Interviewer: This site on the bacterial mRNA interferase mixes hydrophobic side chains with both acids and bases, so a nanobody must cover greasy surface while accommodating the charges around it.

The target sequence is: MELNRGDIVIVNLYPKKGDEVGKIRPAVIISGNDENSILDTVILLPFSTDLLDDMFPYRLRIEKRDNLKENSDILINQIRTLSKTRIKEKIAKLSNEEYDLVIQALCKNFQ

The starting nanobody is: QVQLQESGGGLVQAGGSLRLSCTTSGRTFDKLSMSWFRQAPGEEREFVGAISSSGGSTYYADSVKGRFTISRDNAKNTFYLQMNSLKTEDTAVYYCAAGDYFVGGNADYYEYWGQGTQVTVSS

In silico complex, binder last:
Amino acid sequence: MELNRGDIVIVNLYPKKGDEVGKIRPAVIISGNDENSILDTVILLPFSTDLLDDMFPYRLRIEKRDNLKENSDILINQIRTLSKTRIKEKIAKLSNEEYDLVIQALCKNFQ
Amino acid sequence: QVQLQESGGGLVQAGGSLRLSCTTSGRTFDKLSMSWFRQAPGEEREFVGAISSSGGSTYYADSVKGRFTISRDNAKNTFYLQMNSLKTEDTAVYYCAAGDYFVGGNADYYEYWGQGTQVTVSS
């Protein structure tokens, strides 16, 4: 599966062990396309449907689109590096403007 | 851990109604989204519908829109499927599956399932 920056994917954030329910949810790939093509991992931010208003730069609201079925907050402060094998499906994509906002929000969290 | 148990299945005449229940247990159940699937003999599991963890959004397969209604009662840890205007093609074993987020109608994305309840619609 080719994975590009700004792709919204279904991901297993926490593989099931024992009797626990796995954490399958949408996330957005934020790693650049060069590293996405070379490495076995991607860097991503998970989504939540527990929407909290006015939480920028810790959250960025996006509307449902394509196969992303619910309005969501991107959890900017919950950055993850994951194996590509945990990516199940591409379901949608951020616009270039939205991707730039995500990167701006992420950078603000390190200032 | 989430444990799921369906109930309320049975035999019903075409045009009739049934209400299925899915009772959940576990520490994360208050935040669960729930999906209903069904499986007729010799067929793959088919998505029926889902309700979001907050209970504000519902989603339905085209084959059941307008006839089926999904709801939840978080105080009772129970999800419901109200099935009206039943047709013989609705005959199947009905399953509930749960997760933290509605991830669409692909059954392979769900790891925990109930044991299923049989619905039989006679003409």

How do they meet?

Designer: Nothing here is assayed; every structure and effect on binding is a model's prediction. Numbering runs sequentially along each chain, without an antibody scheme. In the binder's CDR3 loop, Tyr101 lies against target Arg25, Pro26 and Phe47 through Thr49, while binder Asp100 pairs with that arginine. Every mutation is in the binder, and each variant faces the incumbent, the best design so far.

Interviewer: Is the variant with tyrosine 101 to threonine and tyrosine 112 to histidine a poorer binder?

Designer: Yes, it is predicted to be poorer. Tyr101 also hydrogen-bonds to target Ser72, and binder Tyr112 touches target Glu20 and Val21. The variant cannot be placed reliably, and neither mutation can be blamed alone.

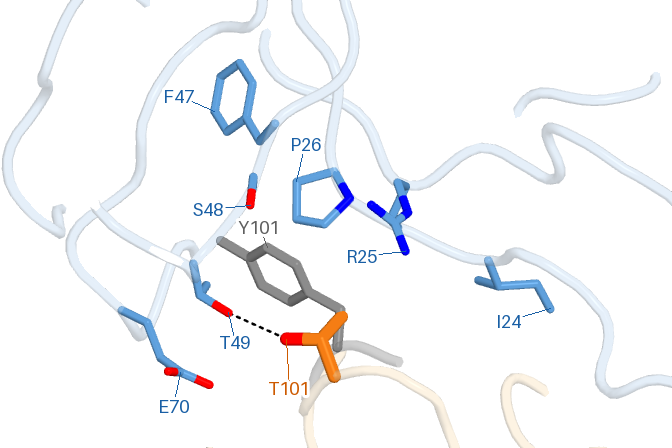
Tyrosine 101 to threonine, with the old side chain gray, the new one orange, and target residues including Pro26 and Phe47 blue. Throughout, dashed lines are the polar contacts of just the one model drawn; the description keeps to bonds found in a majority of the models.

Interviewer: Is binding enhanced by tyrosine 59 to phenylalanine with tyrosine 109 to arginine?

Designer: No, predicted binding is diminished. Tyr59 hydrogen-bonds to the backbone of target Lys69, while Tyr109 covers target Ile10 and Lys88 and bonds to Glu89. No dependable structure shows what replaces those contacts.

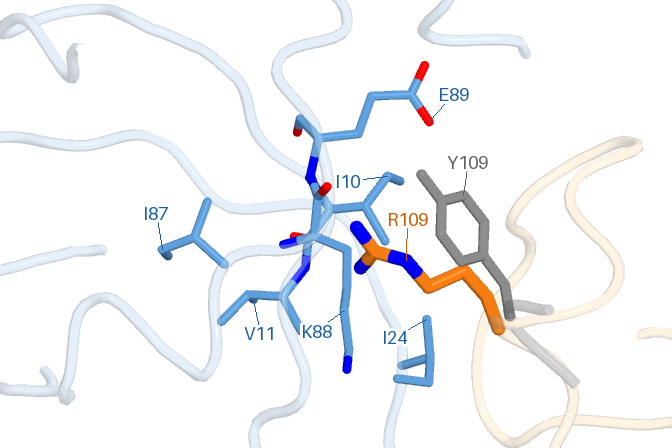
Tyrosine 109 to arginine, overlaid on the earlier design's pose, near target Ile10, Lys88 and Glu89.

Interviewer: Should valine 103 to leucine bind worse than the incumbent?

Designer: No, it should bind better, and becomes the incumbent. Leucine keeps valine's contacts with target Ile10 and Ile24 and reaches Pro26, probably filling this hydrophobic patch more fully. Binder Lys31 also gains a salt bridge to target Asp50.

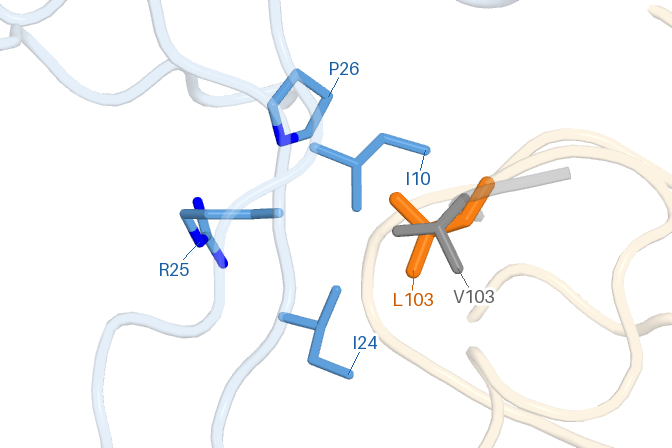
Valine 103 to leucine, beside target Ile10, Ile24 and Pro26.

Interviewer: Does leucine 103 to valine with glutamate 111 to glutamine make a poorer binder?

Designer: Yes, poorer in the model. Gln111 adds a hydrogen bond to the backbone of target Gly22, but valine loses target Pro26. That fits the case for leucine, though the two effects aren't separated.

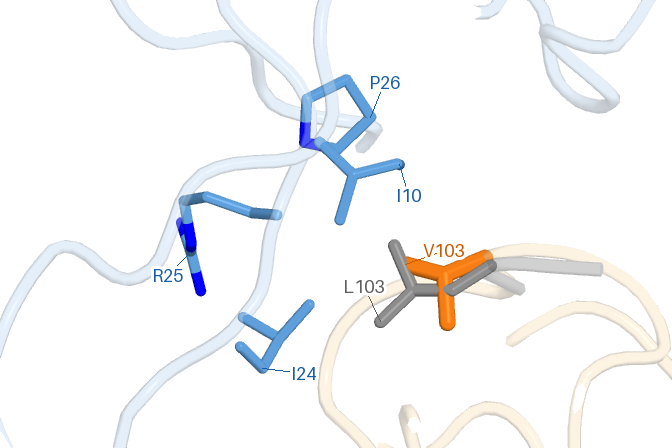
Leucine 103 to valine, beside target Ile10, Ile24 and Pro26.

Interviewer: Does aspartate 100 to tyrosine enhance binding?

Designer: No, computed binding is diminished. The incumbent's aspartate forms salt bridges with target Lys23 and Arg25, whereas tyrosine merely rests against Lys23. This basic spot seems to prefer an acid.

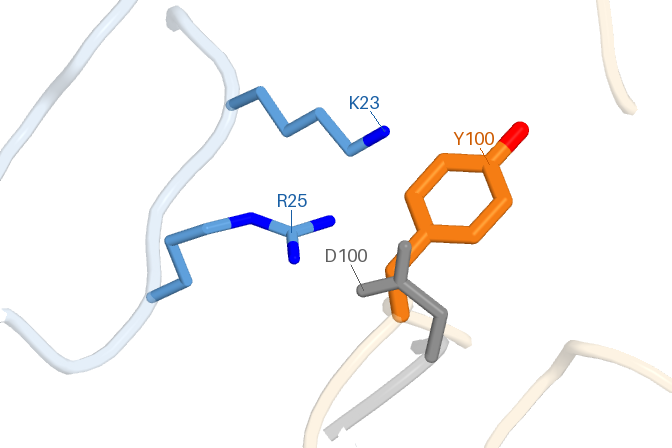
Aspartate 100 to tyrosine, with target Lys23 and Arg25.

Interviewer: Should we expect worse binding from tyrosine 59 to glutamate?

Designer: No, better binding is expected, so it carries forward. A hydrogen bond to the backbone of target Lys69 gives way to a salt bridge with its side chain, suggesting that matching the charge is worth more than the ring's contact.

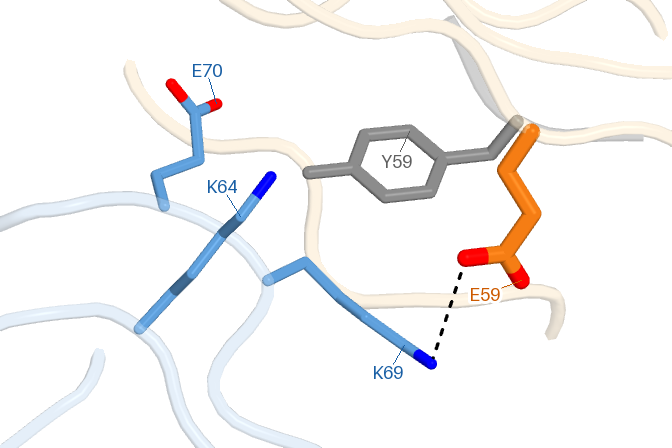
Tyrosine 59 to glutamate, near target Lys64, Lys69 and Glu70.

Interviewer: Is the leucine 103 to tyrosine variant a poorer binder?

Designer: Yes, far poorer by prediction. Tyrosine hydrogen-bonds to the backbone of target Ile24 but gives up Ile10 and Pro26, and binder Glu59 loses its salt bridge. The ring is probably too bulky or polar here.

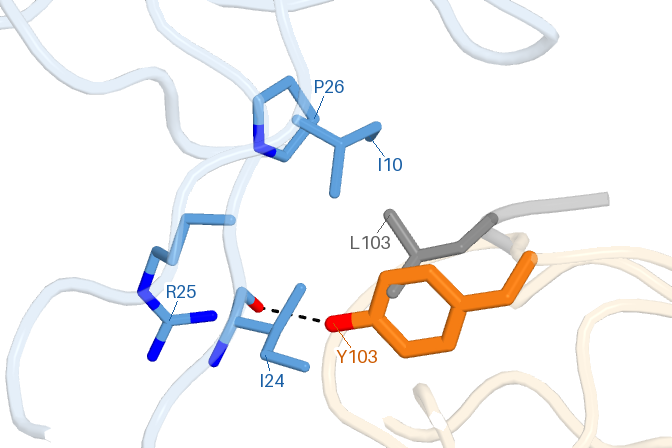
Leucine 103 to tyrosine, among target Ile10, Ile24 and Pro26.

Interviewer: Is binding enhanced by tyrosine 101 to tryptophan?

Designer: No, it is predicted to fall sharply. Tyrosine hydrogen-bonds to target Ser72 and the Ser48 backbone. Tryptophan may be unable to reproduce that arrangement, though its placement is too uncertain to tell.

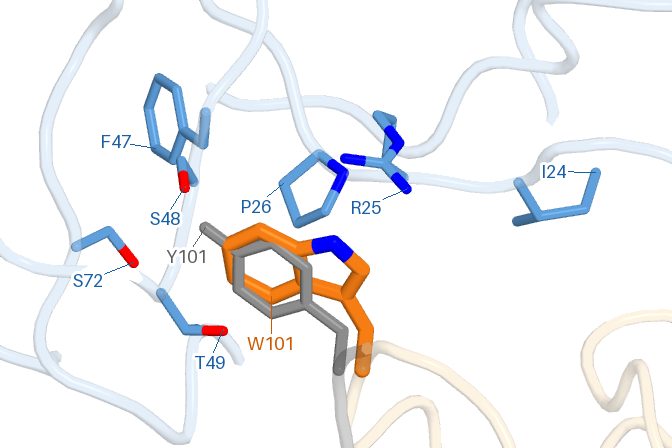
Tyrosine 101 to tryptophan, with target Phe47, Ser48 and Ser72.

Interviewer: Should glutamate 59 to aspartate bind worse?

Designer: Yes, it is modelled as worse than the incumbent. The salt bridge with target Lys69 dwindles to a glancing contact. The charge is unchanged, so the shorter reach is the likely cause.

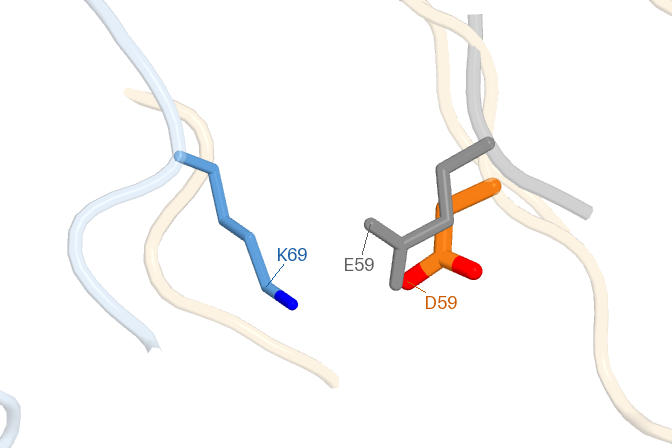
Glutamate 59 to aspartate, with target Lys69.

Interviewer: Does phenylalanine 102 to tyrosine with aspartate 108 to isoleucine give a poorer binder?

Designer: Yes, much poorer in the prediction. Ile108 gains contact with target Lys88, but binder residues 102 and 53 lose their backbone hydrogen bonds to target Glu70. Either mutation could be responsible.

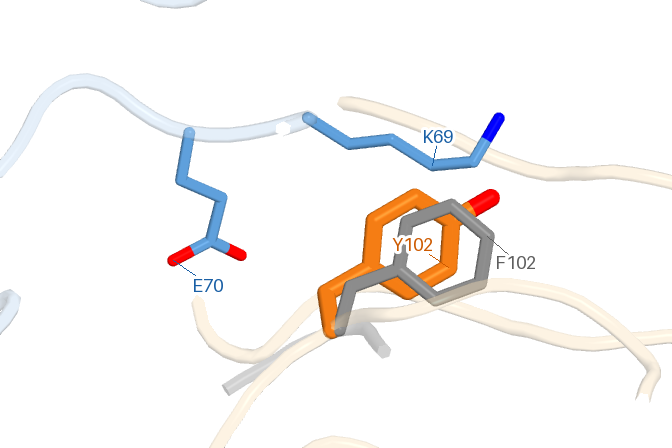
Phenylalanine 102 to tyrosine, beside target Lys69 and Glu70.

Interviewer: Does tyrosine 101 to asparagine enhance binding?

Designer: No, predicted binding is greatly diminished, with no trustworthy bound structure. Asparagine can hydrogen-bond, but presumably cannot span the surface that tyrosine covers around target Pro26 and Phe47.

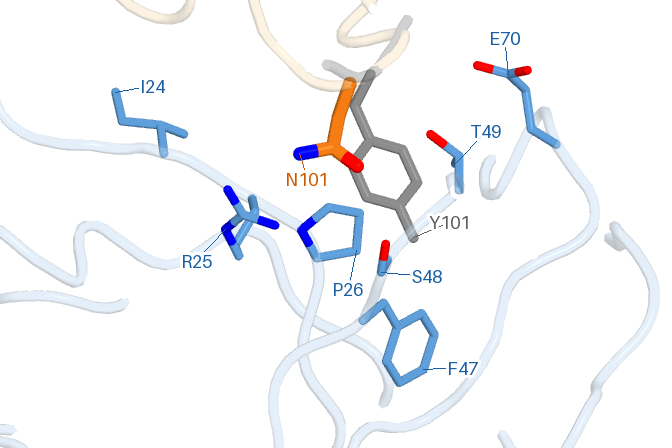
Tyrosine 101 to asparagine, near target Pro26, Phe47 and Thr49.

Interviewer: Should serine 57 to asparagine with tyrosine 101 to tryptophan bind worse?

Designer: Yes, far worse binding is expected. Ser57 only grazes target Lys64, and the variant's contacts are unresolved. Tryptophan alone already does comparable harm, making it the likelier cause.

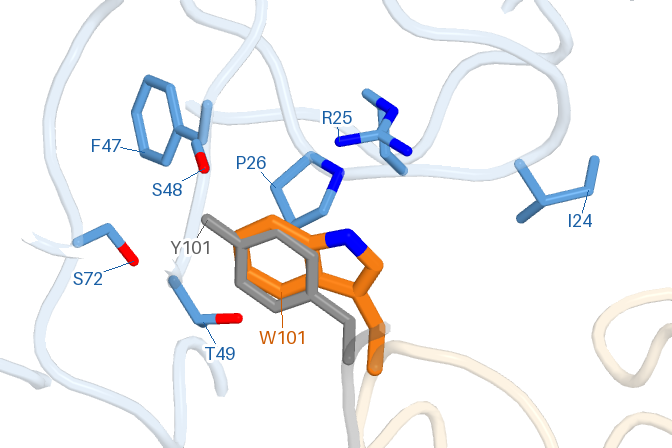
Tyrosine 101 to tryptophan, among target Pro26, Phe47 and Ser72.

Interviewer: Is glycine 55 to aspartate with phenylalanine 102 to asparagine a poorer binder?

Designer: No, it is predicted to be better, and both mutations join the incumbent. Where glycine has no steady partner, Asp55 forms a salt bridge with target Lys64. Asn102 preserves phenylalanine's contacts with target Lys69 and Glu70, and binder Ser33 and Ser54 gain hydrogen bonds to that glutamate. The credit belongs to the pair.

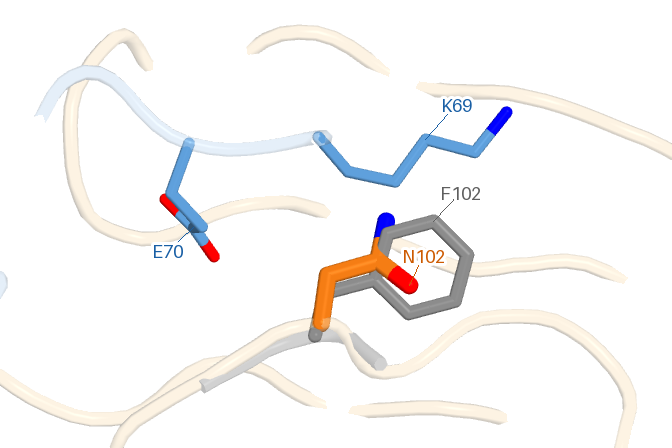
Phenylalanine 102 to asparagine, beside target Lys69 and Glu70.

Interviewer: Is binding enhanced by serine 52 to arginine?

Designer: No, it drops steeply in the model. Serine just brushes target Lys69 and Glu70. Arginine bonds to the Lys69 backbone but brings positive charge near target Lys64, while binder Asp55 ends up near target Glu70. Repulsion plausibly outweighs the new bond.

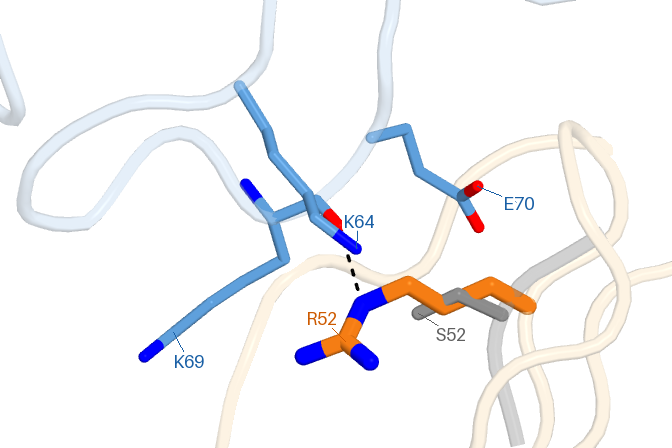
Serine 52 to arginine, near target Lys64, Lys69 and Glu70.

Interviewer: Should aspartate 100 to lysine with tyrosine 109 to tryptophan bind worse?

Designer: Yes, far worse by prediction, and no convincing complex emerges. Lysine reverses the charge facing target Arg25, and tryptophan may forfeit tyrosine's hydrogen bond to target Glu89, but their shares are unknown.

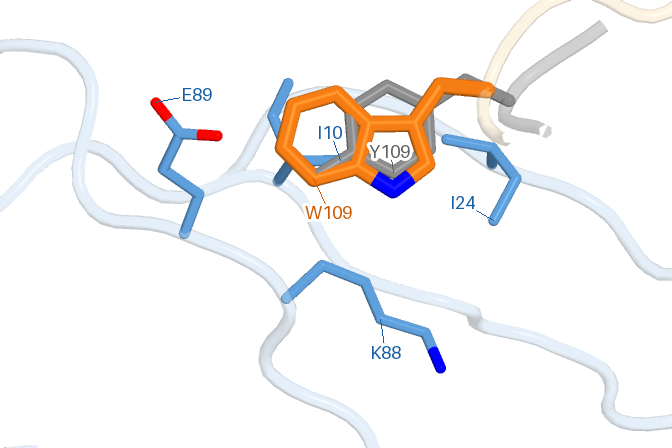
Tyrosine 109 to tryptophan, with target Ile10, Ile24, Lys88 and Glu89.

Interviewer: Does tyrosine 101 to tryptophan with asparagine 102 to tyrosine make a poorer binder?

Designer: Yes, a far poorer one as computed. Tryptophan covers much the same surface here, but without the hydrogen bonds to target Ser48 and Ser72. Tyr102 loses target Glu70, and binder Asp100 loses its salt bridge. Coverage alone appears insufficient.

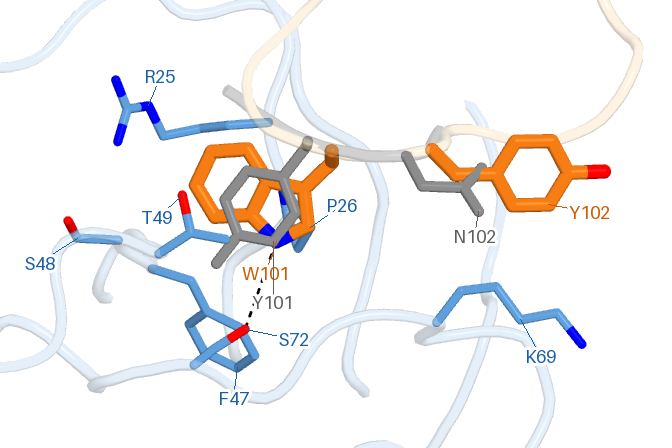
Tyrosine 101 to tryptophan and asparagine 102 to tyrosine, near target Phe47, Lys69 and Ser72.

Interviewer: Does serine 54 to aspartate enhance binding?

Designer: No, expected binding is diminished. Aspartate gains a salt bridge to target Lys64, but replaces serine's side-chain hydrogen bond to target Glu70 with a close approach of like charges, which probably costs more.

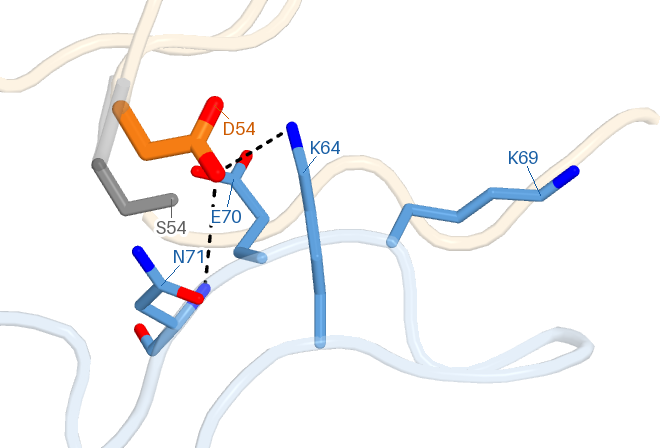
Serine 54 to aspartate, with target Lys64, Glu70 and Asn71.

Interviewer: Which design comes out best overall?

Designer: The one combining valine 103 to leucine, tyrosine 59 to glutamate, glycine 55 to aspartate and phenylalanine 102 to asparagine. It is predicted to bind far better than the start, with moderate confidence in its interface.

Its sequence is: QVQLQESGGGLVQAGGSLRLSCTTSGRTFDKLSMSWFRQAPGEEREFVGAISSSDGSTEYADSVKGRFTISRDNAKNTFYLQMNSLKTEDTAVYYCAAGDYNLGGNADYYEYWGQGTQVTVSS

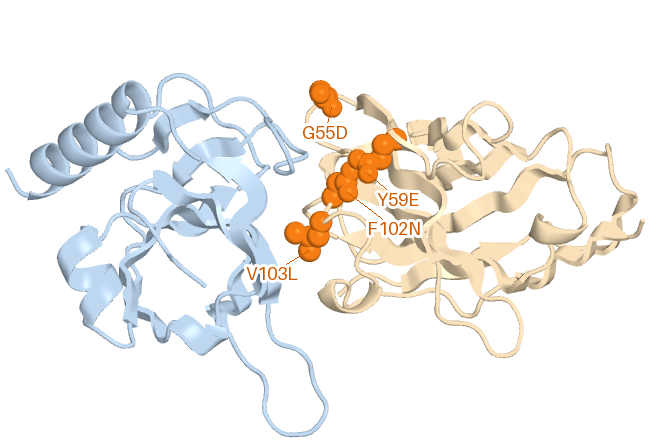
The final complex, with the target pale blue, the binder pale orange and side chains that differ from the start as orange spheres.

Interviewer: So what does this target want from a binder?

Designer: In CDR3, the predictions favor tyrosine at 101, supplying both a ring and hydrogen bonds, an acid at 100 facing target Arg25, and leucine at 103 against target Ile24 and Pro26. They also support keeping binder Tyr109, although it changes only alongside other mutations. Binder position 102 needs no ring, and its backbone bond to target Glu70 may matter more.

In CDR2, they favor small hydrogen-bonding residues around target Glu70, and Asp55, introduced together with Asn102, facing target Lys64. Glutamate is preferred at binder position 59, although its salt bridge is not among the final contacts. They disfavor replacing binder Tyr101, putting tyrosine at 100 or 103, and adding charges that land beside a like charge, even when a new bond comes with them.